The target is a transporter from Hyphomicrobiales.

Target sequence: MSRYTVQITNGTTTDDEGTIGYDRPLRTFFLQAFPDPETDECALWLGAFLEEYPTLESIIEAARTQGYEVRGLTKEMMLAMLKEAGPPHPPSLGERLGIVR

Starting antibody Fv, numbered sequentially along each chain: VH: EVQLQESGPSLVKPSQTLSLTCSVTGDSVTNYYWSWIRKFPGNKLEYMGYIYGGGHTYYHPSLKSRISITRDTSKNQYYLQLNSVTTEDTATYYCARFPFIYWGQGTSVTVSS VL: DIVLTQSPATLSVTPGDSVSLSCRASQSVDSALHWYQQKSHESPRLLIKYASQRASGIPSRFSGSGSGTDFTLSINSVETEDFGMYFCQQSFTRPITFGGGTKLEIK

Here is the predicted structure of the unmutated complex.
Amino acid sequence: MSRYTVQITNGTTTDDEGTIGYDRPLRTFFLQAFPDPETDECALWLGAFLEEYPTLESIIEAARTQGYEVRGLTKEMMLAMLKEAGPPHPPSLGERLGIVR
Amino acid sequence: EVQLQESGPSLVKPSQTLSLTCSVTGDSVTNYYWSWIRKFPGNKLEYMGYIYGGGHTYYHPSLKSRISITRDTSKNQYYLQLNSVTTEDTATYYCARFPFIYWGQGTSVTVSS
Amino acid sequence: DIVLTQSPATLSVTPGDSVSLSCRASQSVDSALHWYQQKSHESPRLLIKYASQRASGIPSRFSGSGSGTDFTLSINSVETEDFGMYFCQQSFTRPITFGGGTKLEIK
């Protein structure tokens, strides 16, 4: 599982220690930000379940739909995550028809 | 500290709608996955569904035709509605935040004529 | 749905014994398997997340192991406050499912 630090912001609340990566067992990109200091669980958590976000574009768009922008994502990070993801698996029916490209 | 508390009727007649409220303190219902889970007589747990993020919901497929989970961000509450109940819906209902570290105390609901 | 089968249904032990509780998944859940304790008159309490990670505040006598389909919760030197129900739960894929539970009781 790769993890890279990025900035996650909605214009009023910002987490400079947000995390983006690819989870190989779940076959999904994931995004986490705004951890609960007592439990370490994140208030923003995309990619918690099997095959939710099979492409980097799909998770970036899902974040935007919730009002968040991902900043500081470098080409090196993107290429590393894409290499780990490999060829995409078929997304769920809802994802193929839904809000992701 | 995050706290969740269920409220609603303890007795509902068959064919009616079960409506429960979860009041949340210590965090916003606009963050995290906010879930309903029930425990049947005999200690069987069933995950019912969640509301997340911008109001996106997920429902257990066996309940999808009769369940609704909504929220009111101004009251910091989220709600369960379960339509057309039968005696098989008799259970203790919990609100909980995924991953289920925080749970409400549970509320016992009996479906009986 | 992924079915989680817990065994044994009941485990009777004396305080100080070490025990293992089993959870088997009908298909792989990788490491997305979690363990809960529920005592009488209480809500469930998270013990172990992601097969082996103790939740905050959980005593070190609790440990978890396994991946894929076979998982174990171990309690080294059971204490009197440990008696109650234990459930496994998977979050690998929706719907989220729970095991049927193991009752840990005093011998």

All structures and binding effects here were computed, not measured, so read them as predictions.

## Variant 1: heavy-chain Gly53Ser and Gly54Asp

Gly53Ser and Gly54Asp replaced two heavy-chain CDR-H2 glycines that only grazed target Gln66. The predicted loss against the starting design was large. The variant could not be placed reliably on the target, so contacts offered no explanation. The loop may need glycine's flexibility at position 54, but neither mutation was tested alone.

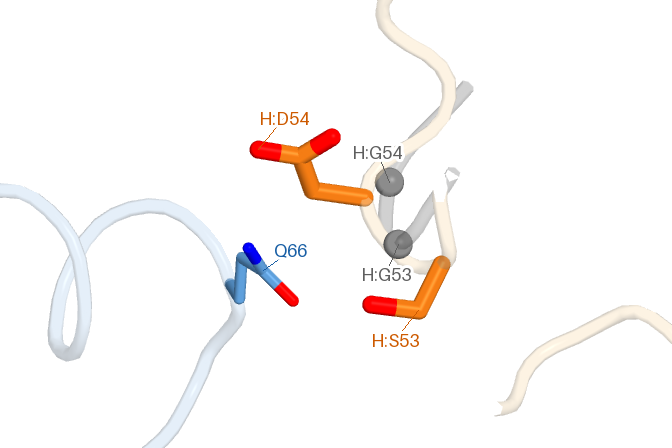
Heavy-chain Gly53Ser and Gly54Asp are overlaid on the earlier pose near target Gln66, with old side chains gray, new ones orange and target residues blue. These views use one predicted model apiece and draw its polar contacts as dashes; the description keeps to bonds found in a majority of the models.

## Variant 2: heavy-chain Phe98Met

Heavy-chain Phe98 in CDR-H3 rested against target Trp45 and Phe49. With Phe98Met, the modelled interface deteriorated sharply, and no dependable binding mode emerged. Methionine is hydrophobic too, but its flexible chain probably cannot stand in for a flat ring against two aromatic neighbors.

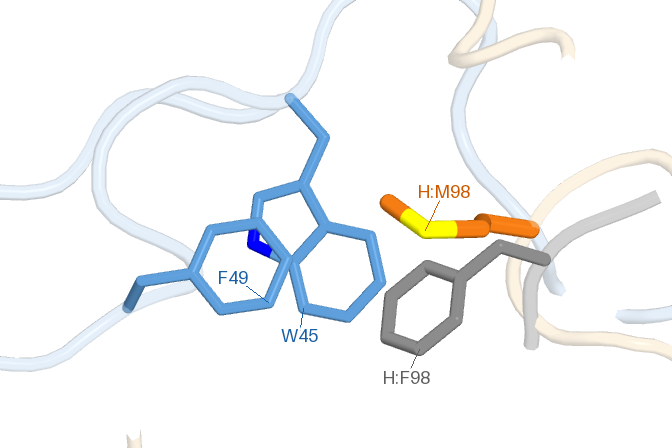
Heavy-chain Phe98Met is shown beside target Trp45 and Phe49.

## Variant 3: light-chain Asp30Lys and Ser56Asp

In the light chain, Asp30Lys reversed a CDR-L1 charge lying against target Pro25, while Ser56Asp changed a CDR-L2 residue that brushed target Glu38. The pair was expected to hurt badly. Its placement was uncertain, though repulsion is plausible at either site: the lysine would sit near target Arg24, and the aspartate near target Glu38.

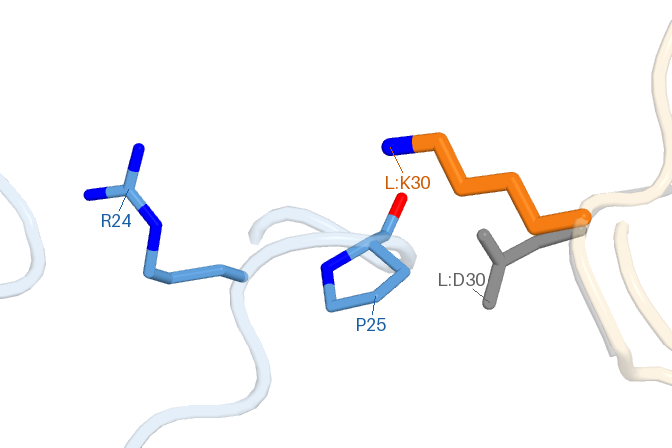
Light-chain Asp30Lys is superimposed on the earlier pose near target Arg24 and Pro25.

## Variant 4: light-chain Arg94Glu

Arg94Glu reversed the charge of a light-chain CDR-L3 residue packed against target Phe49. It underperformed the starting design by a wide margin in silico and gave no trustworthy pose. Glutamate offers less packing surface than arginine and may also have been repelled by nearby target Glu52.

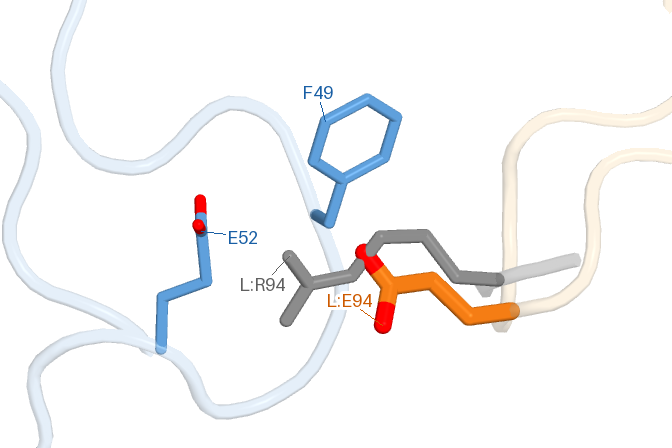
Light-chain Arg94Glu is laid onto the earlier pose with target Phe49 and Glu52.

## Variant 5: light-chain Ser91Met

Ser91Met enlarged a light-chain CDR-L3 residue in faint contact with target Ala48 and Phe49. The predicted effect was negative. The methionine reached target Trp45, but heavy-chain Tyr33 lost its packing against target Phe49, suggesting that the extra bulk disturbed the aromatic cluster.

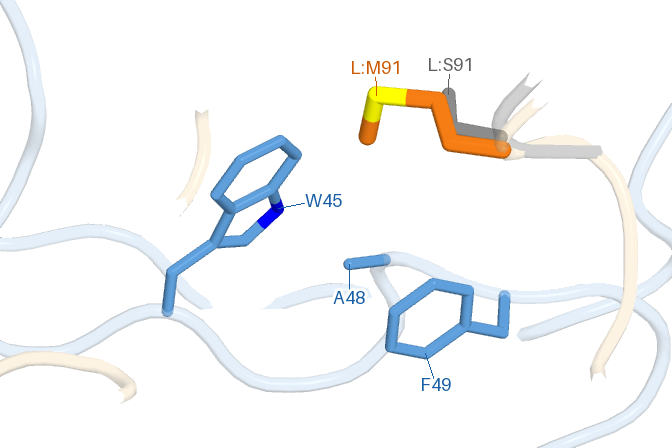
Light-chain Ser91Met appears with target Trp45, Ala48 and Phe49.

## Variant 6: heavy-chain Arg97His

Arg97His replaced the heavy-chain CDR-H3 arginine that formed a salt bridge with target Asp36. A large predicted loss followed, with no reliable pose. Histidine is shorter and mostly uncharged at neutral pH, so it probably could not maintain the bridge.

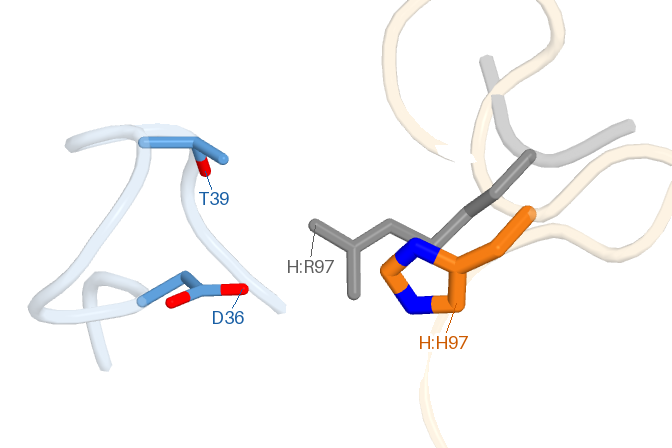
Heavy-chain Arg97His is overlaid on the earlier pose beside target Asp36 and Thr39.

## Variant 7: heavy-chain Tyr33Arg

Heavy-chain Tyr33 in CDR-H1 hydrogen-bonded to the backbone of target Trp45 and leaned on target Phe49. With Tyr33Arg, the modelled interface improved, and this variant became the current lead.

Arginine kept both interactions and added a salt bridge to target Glu52, although heavy-chain Pro99 lost its packing against target Trp45. The likely benefit was a long side chain that could do the tyrosine's jobs while bringing positive charge to an acidic surface.

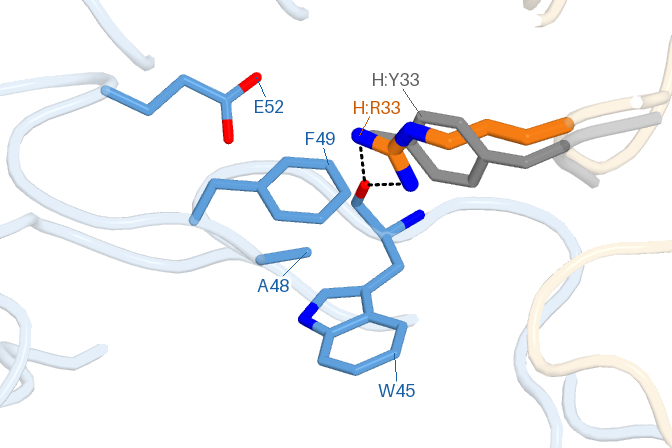
Heavy-chain Tyr33Arg is shown among target Trp45, Ala48, Phe49 and Glu52.

## Variant 8: heavy-chain Phe98Ile

Phe98Ile put a branched aliphatic side chain where the heavy-chain ring met target Trp45 and Phe49. Relative to the current lead, the predicted effect was strongly negative. As with methionine, no convincing pose was found, which suggests that the site needs the ring's shape as well as its hydrophobicity.

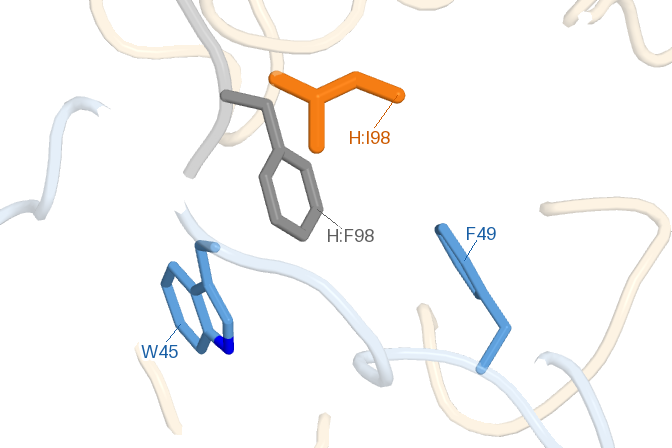
Heavy-chain Phe98Ile is drawn next to target Trp45 and Phe49.

## Variant 9: heavy-chain Arg97His with Arg33 present

Heavy-chain Arg97His was tried again in the current lead, where Arg97 bridged both target Asp36 and Glu41. The variant heavily underperformed in silico and could not be positioned with confidence. Apparently the added arginine at heavy-chain position 33 could not replace a charge placed directly at this acidic loop.

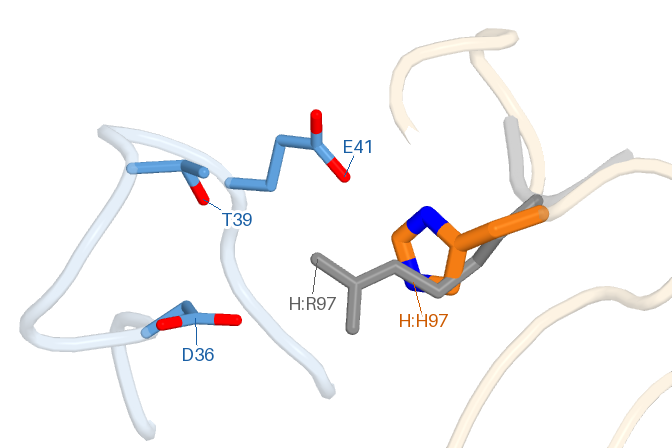
Heavy-chain Arg97His is superimposed on the earlier pose with target Asp36, Thr39 and Glu41.

## Variant 10: heavy-chain Gly53Asn and light-chain Ala32Tyr

Heavy-chain Gly53Asn added a side chain where glycine skimmed target Gln66, and light-chain Ala32Tyr enlarged a CDR-L1 residue with no consistent target contact. The result was a predicted gain, and both mutations joined Tyr33Arg in the current lead.

The asparagine hydrogen-bonded to and packed against target Gln66, while the tyrosine hydrogen-bonded to target Asp23 and lay against Leu26. Heavy-chain Pro99 regained target Trp45, and light-chain Arg94 formed a salt bridge with target Glu52. Some packing was lost: heavy-chain Tyr50 with target Phe49, heavy-chain Tyr52 with target Gln66, and light-chain Phe92 with target Pro25. Reaching unused polar partners probably outweighed those losses, but neither mutation can be credited alone.

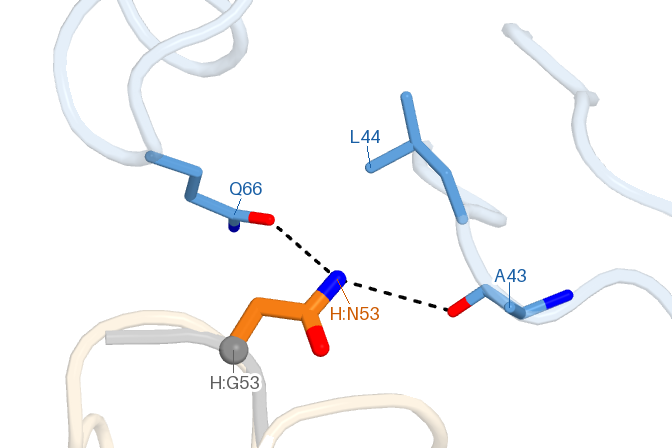
Heavy-chain Gly53Asn appears with target Ala43, Leu44 and Gln66.

## Variant 11: heavy-chain Tyr32Leu

Heavy-chain Tyr32 in CDR-H1 packed against target Cys42 and Ala43, hydrogen-bonded to the backbone of target Glu41, and paired its own backbone with that of Ala43. Tyr32Leu was expected to hurt severely.

Leucine made only glancing contact with those residues. Heavy-chain Ile101 also came away from target Thr39 and Glu41, and heavy-chain Tyr102 lost a hydrogen bond to target Glu38. Tyr32 therefore seems to help hold this target loop against CDR-H3.

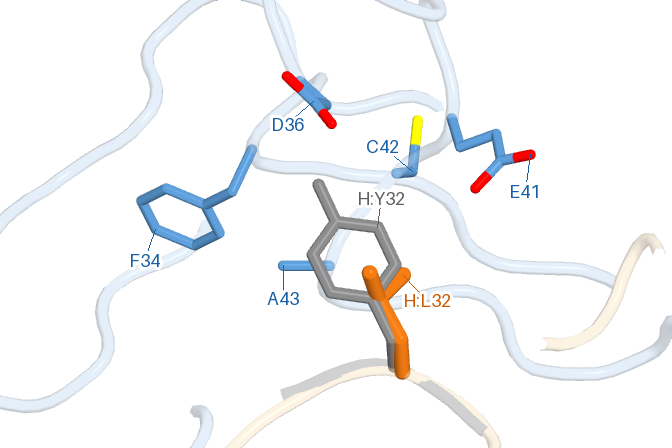
Heavy-chain Tyr32Leu is shown with target Phe34, Asp36, Glu41, Cys42 and Ala43.

## Variant 12: heavy-chain Tyr102Asn and light-chain Ser56Asn

Heavy-chain Tyr102Asn shortened a CDR-H3 residue that hydrogen-bonded to target Glu38 and rested on Thr39. It came with light-chain Ser56Asn, at a position now without stable target contact. The predicted effect was about neutral, and neither was kept.

Heavy-chain Asn102 made no lasting contact, and light-chain Asn56 only brushed target Glu38. The tyrosine's contacts probably contributed little, unless the two mutations offset each other.

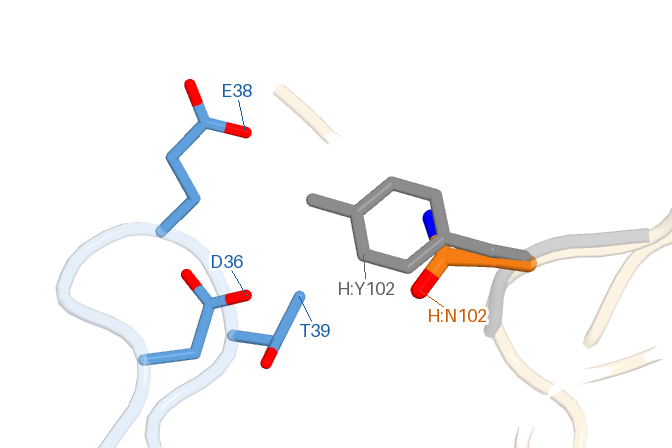
Heavy-chain Tyr102Asn is drawn near target Asp36, Glu38 and Thr39.

## Variant 13: heavy-chain Tyr32Lys

Tyr32Lys placed a positive charge where the heavy-chain tyrosine lay along target Glu41, Cys42 and Ala43. The modelled interface deteriorated.

Lysine kept contact with target Ala43 and formed a salt bridge with Asp36. However, heavy-chain Pro99 lost its packing against target Trp45, as did heavy-chain Ile101 against target Thr39 and Glu41. The bridge may explain why lysine cost less than leucine, though it did not appear to make up for the ring.

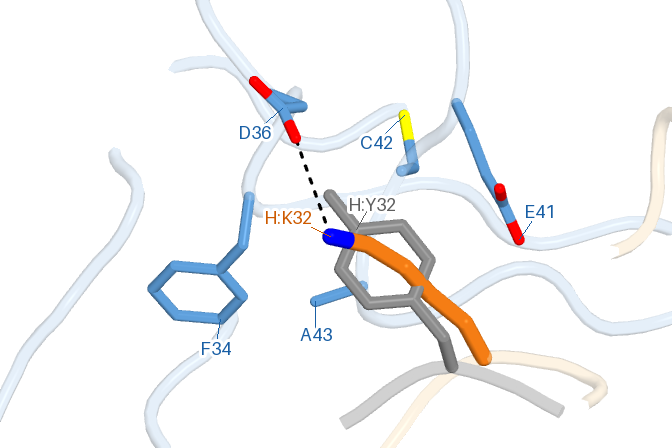
Heavy-chain Tyr32Lys appears beside target Phe34, Asp36, Glu41, Cys42 and Ala43.

## Variant 14: heavy-chain Arg97Glu and Phe98His

In the heavy chain, Arg97Glu reversed the charge paired with target Asp36 and Glu41, and Phe98His changed the ring facing target Trp45 and Phe49. Together they produced a large predicted loss.

The antibody shifted on the target, with the glutamate making no steady contact and the histidine retaining only target Phe49. Heavy-chain Tyr32, Ile101 and Tyr102 all lost interactions with the acidic loop. Charge repulsion is a likely cause, although the smaller, more polar ring may have contributed.

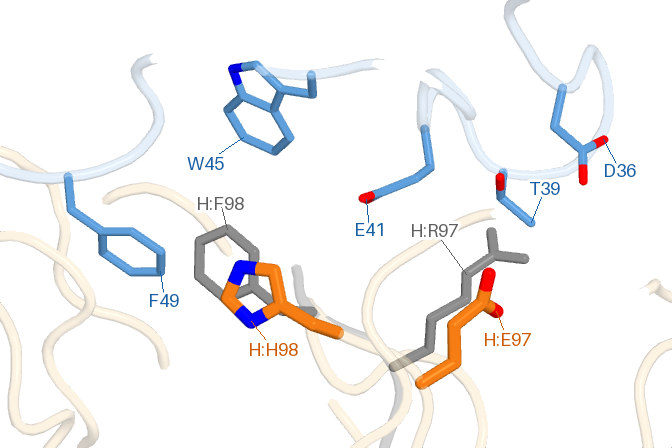
Heavy-chain Arg97Glu and Phe98His are shown with target Asp36, Thr39, Glu41, Trp45 and Phe49.

## Variant 15: heavy-chain Pro99His and light-chain Arg94Trp

Heavy-chain Pro99His replaced a CDR-H3 proline nestled against target Glu41 and Trp45. Light-chain Arg94Trp replaced the arginine that touched target Phe49 and bridged to Glu52. In silico, the variant greatly underperformed the current lead.

The histidine kept target Trp45 and made a backbone hydrogen bond to Glu41, while the tryptophan kept target Phe49 without the salt bridge. Heavy-chain Tyr52 regained target Gln66, and light-chain Lys49 bridged to target Asp40. Against that, heavy-chain Tyr32 lost its bond to target Glu41, and heavy-chain Arg33 and Phe98 lost packing with target Phe49 and Trp45, respectively. Gains at the edges apparently could not repay disruption at the center, whichever mutation caused it.

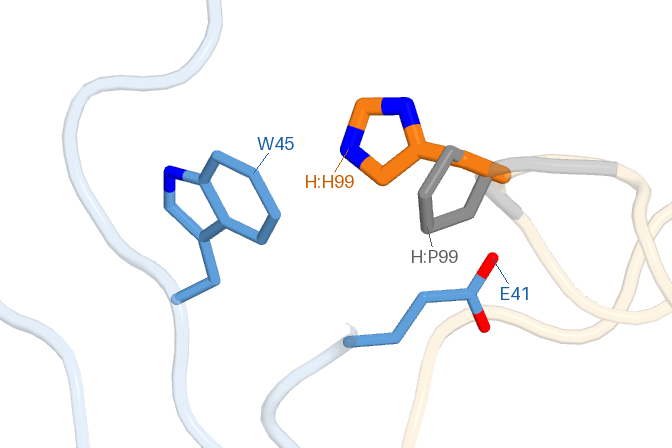
Heavy-chain Pro99His is drawn with target Glu41 and Trp45.

## Variant 16: heavy-chain Tyr32Gly and Phe98Ile

Tyr32Gly and Phe98Ile removed two heavy-chain rings, the first lying along target Glu41 to Ala43 and the second against target Trp45 and Phe49. The modelled interface deteriorated drastically.

The glycine scarcely reached target Ala43, and the isoleucine only grazed target Phe49. Heavy-chain Arg97, Ile101 and Tyr102 lost interactions with target Asp36, Thr39 and Glu38, respectively. New contacts from heavy-chain Asn31, Tyr52 and Tyr102 to target Tyr68, Gln66 and Glu41 did not compensate. Given the earlier single mutations, both rings were probably missed.

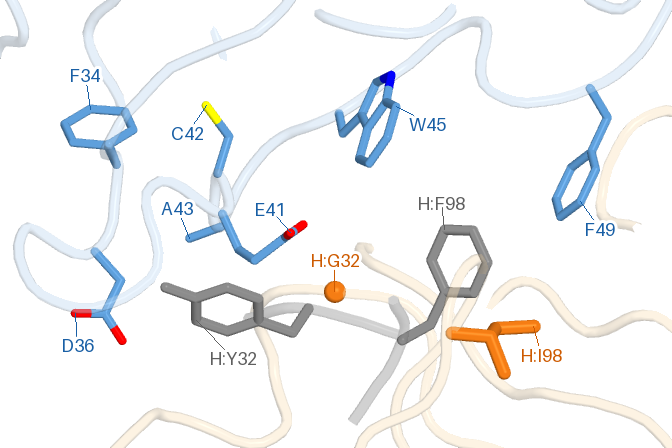
Heavy-chain Tyr32Gly and Phe98Ile appear with target residues including Glu41, Cys42, Ala43, Trp45 and Phe49.

## Variant 17: heavy-chain Ile101Ser

Ile101Ser put a small polar side chain where a heavy-chain CDR-H3 isoleucine packed against target Thr39 and Glu41. It outperformed the current lead in silico and was kept.

Serine stayed against target Thr39 and hydrogen-bonded to Glu41 through both its backbone and its side chain, while heavy-chain Tyr102 lost its bond to target Glu38. A hydroxyl likely suits the neighboring carboxylate better than a hydrocarbon does.

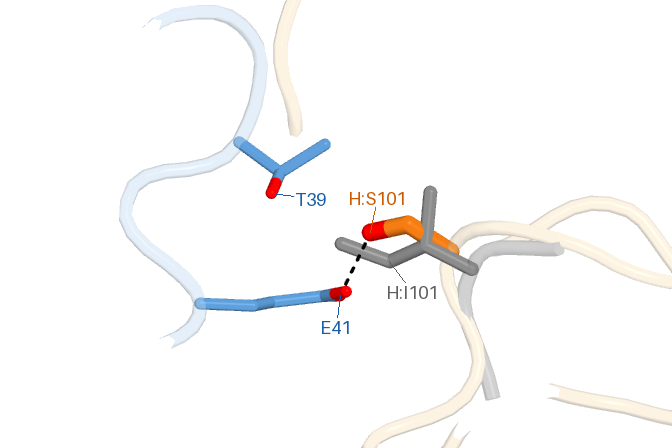
Heavy-chain Ile101Ser is shown beside target Thr39 and Glu41.

## The final design and what the predictions favor

The best design combined heavy-chain Tyr33Arg, Gly53Asn and Ile101Ser with light-chain Ala32Tyr. It showed a large predicted gain over the start, and its interface was modelled with confidence.

Final sequence: VH: EVQLQESGPSLVKPSQTLSLTCSVTGDSVTNYRWSWIRKFPGNKLEYMGYIYNGGHTYYHPSLKSRISITRDTSKNQYYLQLNSVTTEDTATYYCARFPFSYWGQGTSVTVSS VL: DIVLTQSPATLSVTPGDSVSLSCRASQSVDSYLHWYQQKSHESPRLLIKYASQRASGIPSRFSGSGSGTDFTLSINSVETEDFGMYFCQQSFTRPITFGGGTKLEIK

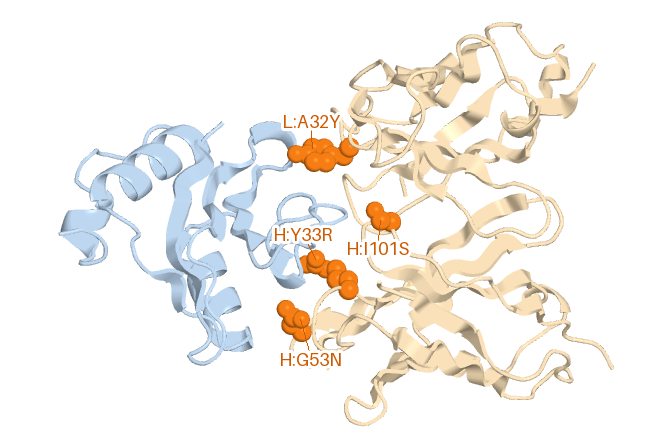
The whole final complex is shown with the target pale blue, the binder pale orange and the side chains that differ from the start as orange spheres.

At the center, the predictions favor aromatic rings: heavy-chain Phe98 against target Trp45 and Phe49, and heavy-chain Tyr32 along target Glu41 to Ala43. They also favor long, positive side chains facing the target's acids, with heavy-chain Arg97 at target Asp36 and Glu41, and heavy-chain Arg33 and light-chain Arg94 over target Phe49 near Glu52. In the final model, Arg94 held the Glu52 salt bridge, while Arg33 kept its packing and its bond to the target Trp45 backbone.

Around that core, they favor hydrogen-bonding side chains: heavy-chain Ser101 at target Glu41 and, tested only as a pair, heavy-chain Asn53 at target Gln66 and light-chain Tyr32 at target Asp23. They disfavor nonaromatic replacements for the two central rings, loss of positive charge at heavy-chain position 97, an acid at light-chain position 94, and methionine's added bulk at light-chain position 91. New contacts tended not to pay when they loosened the core.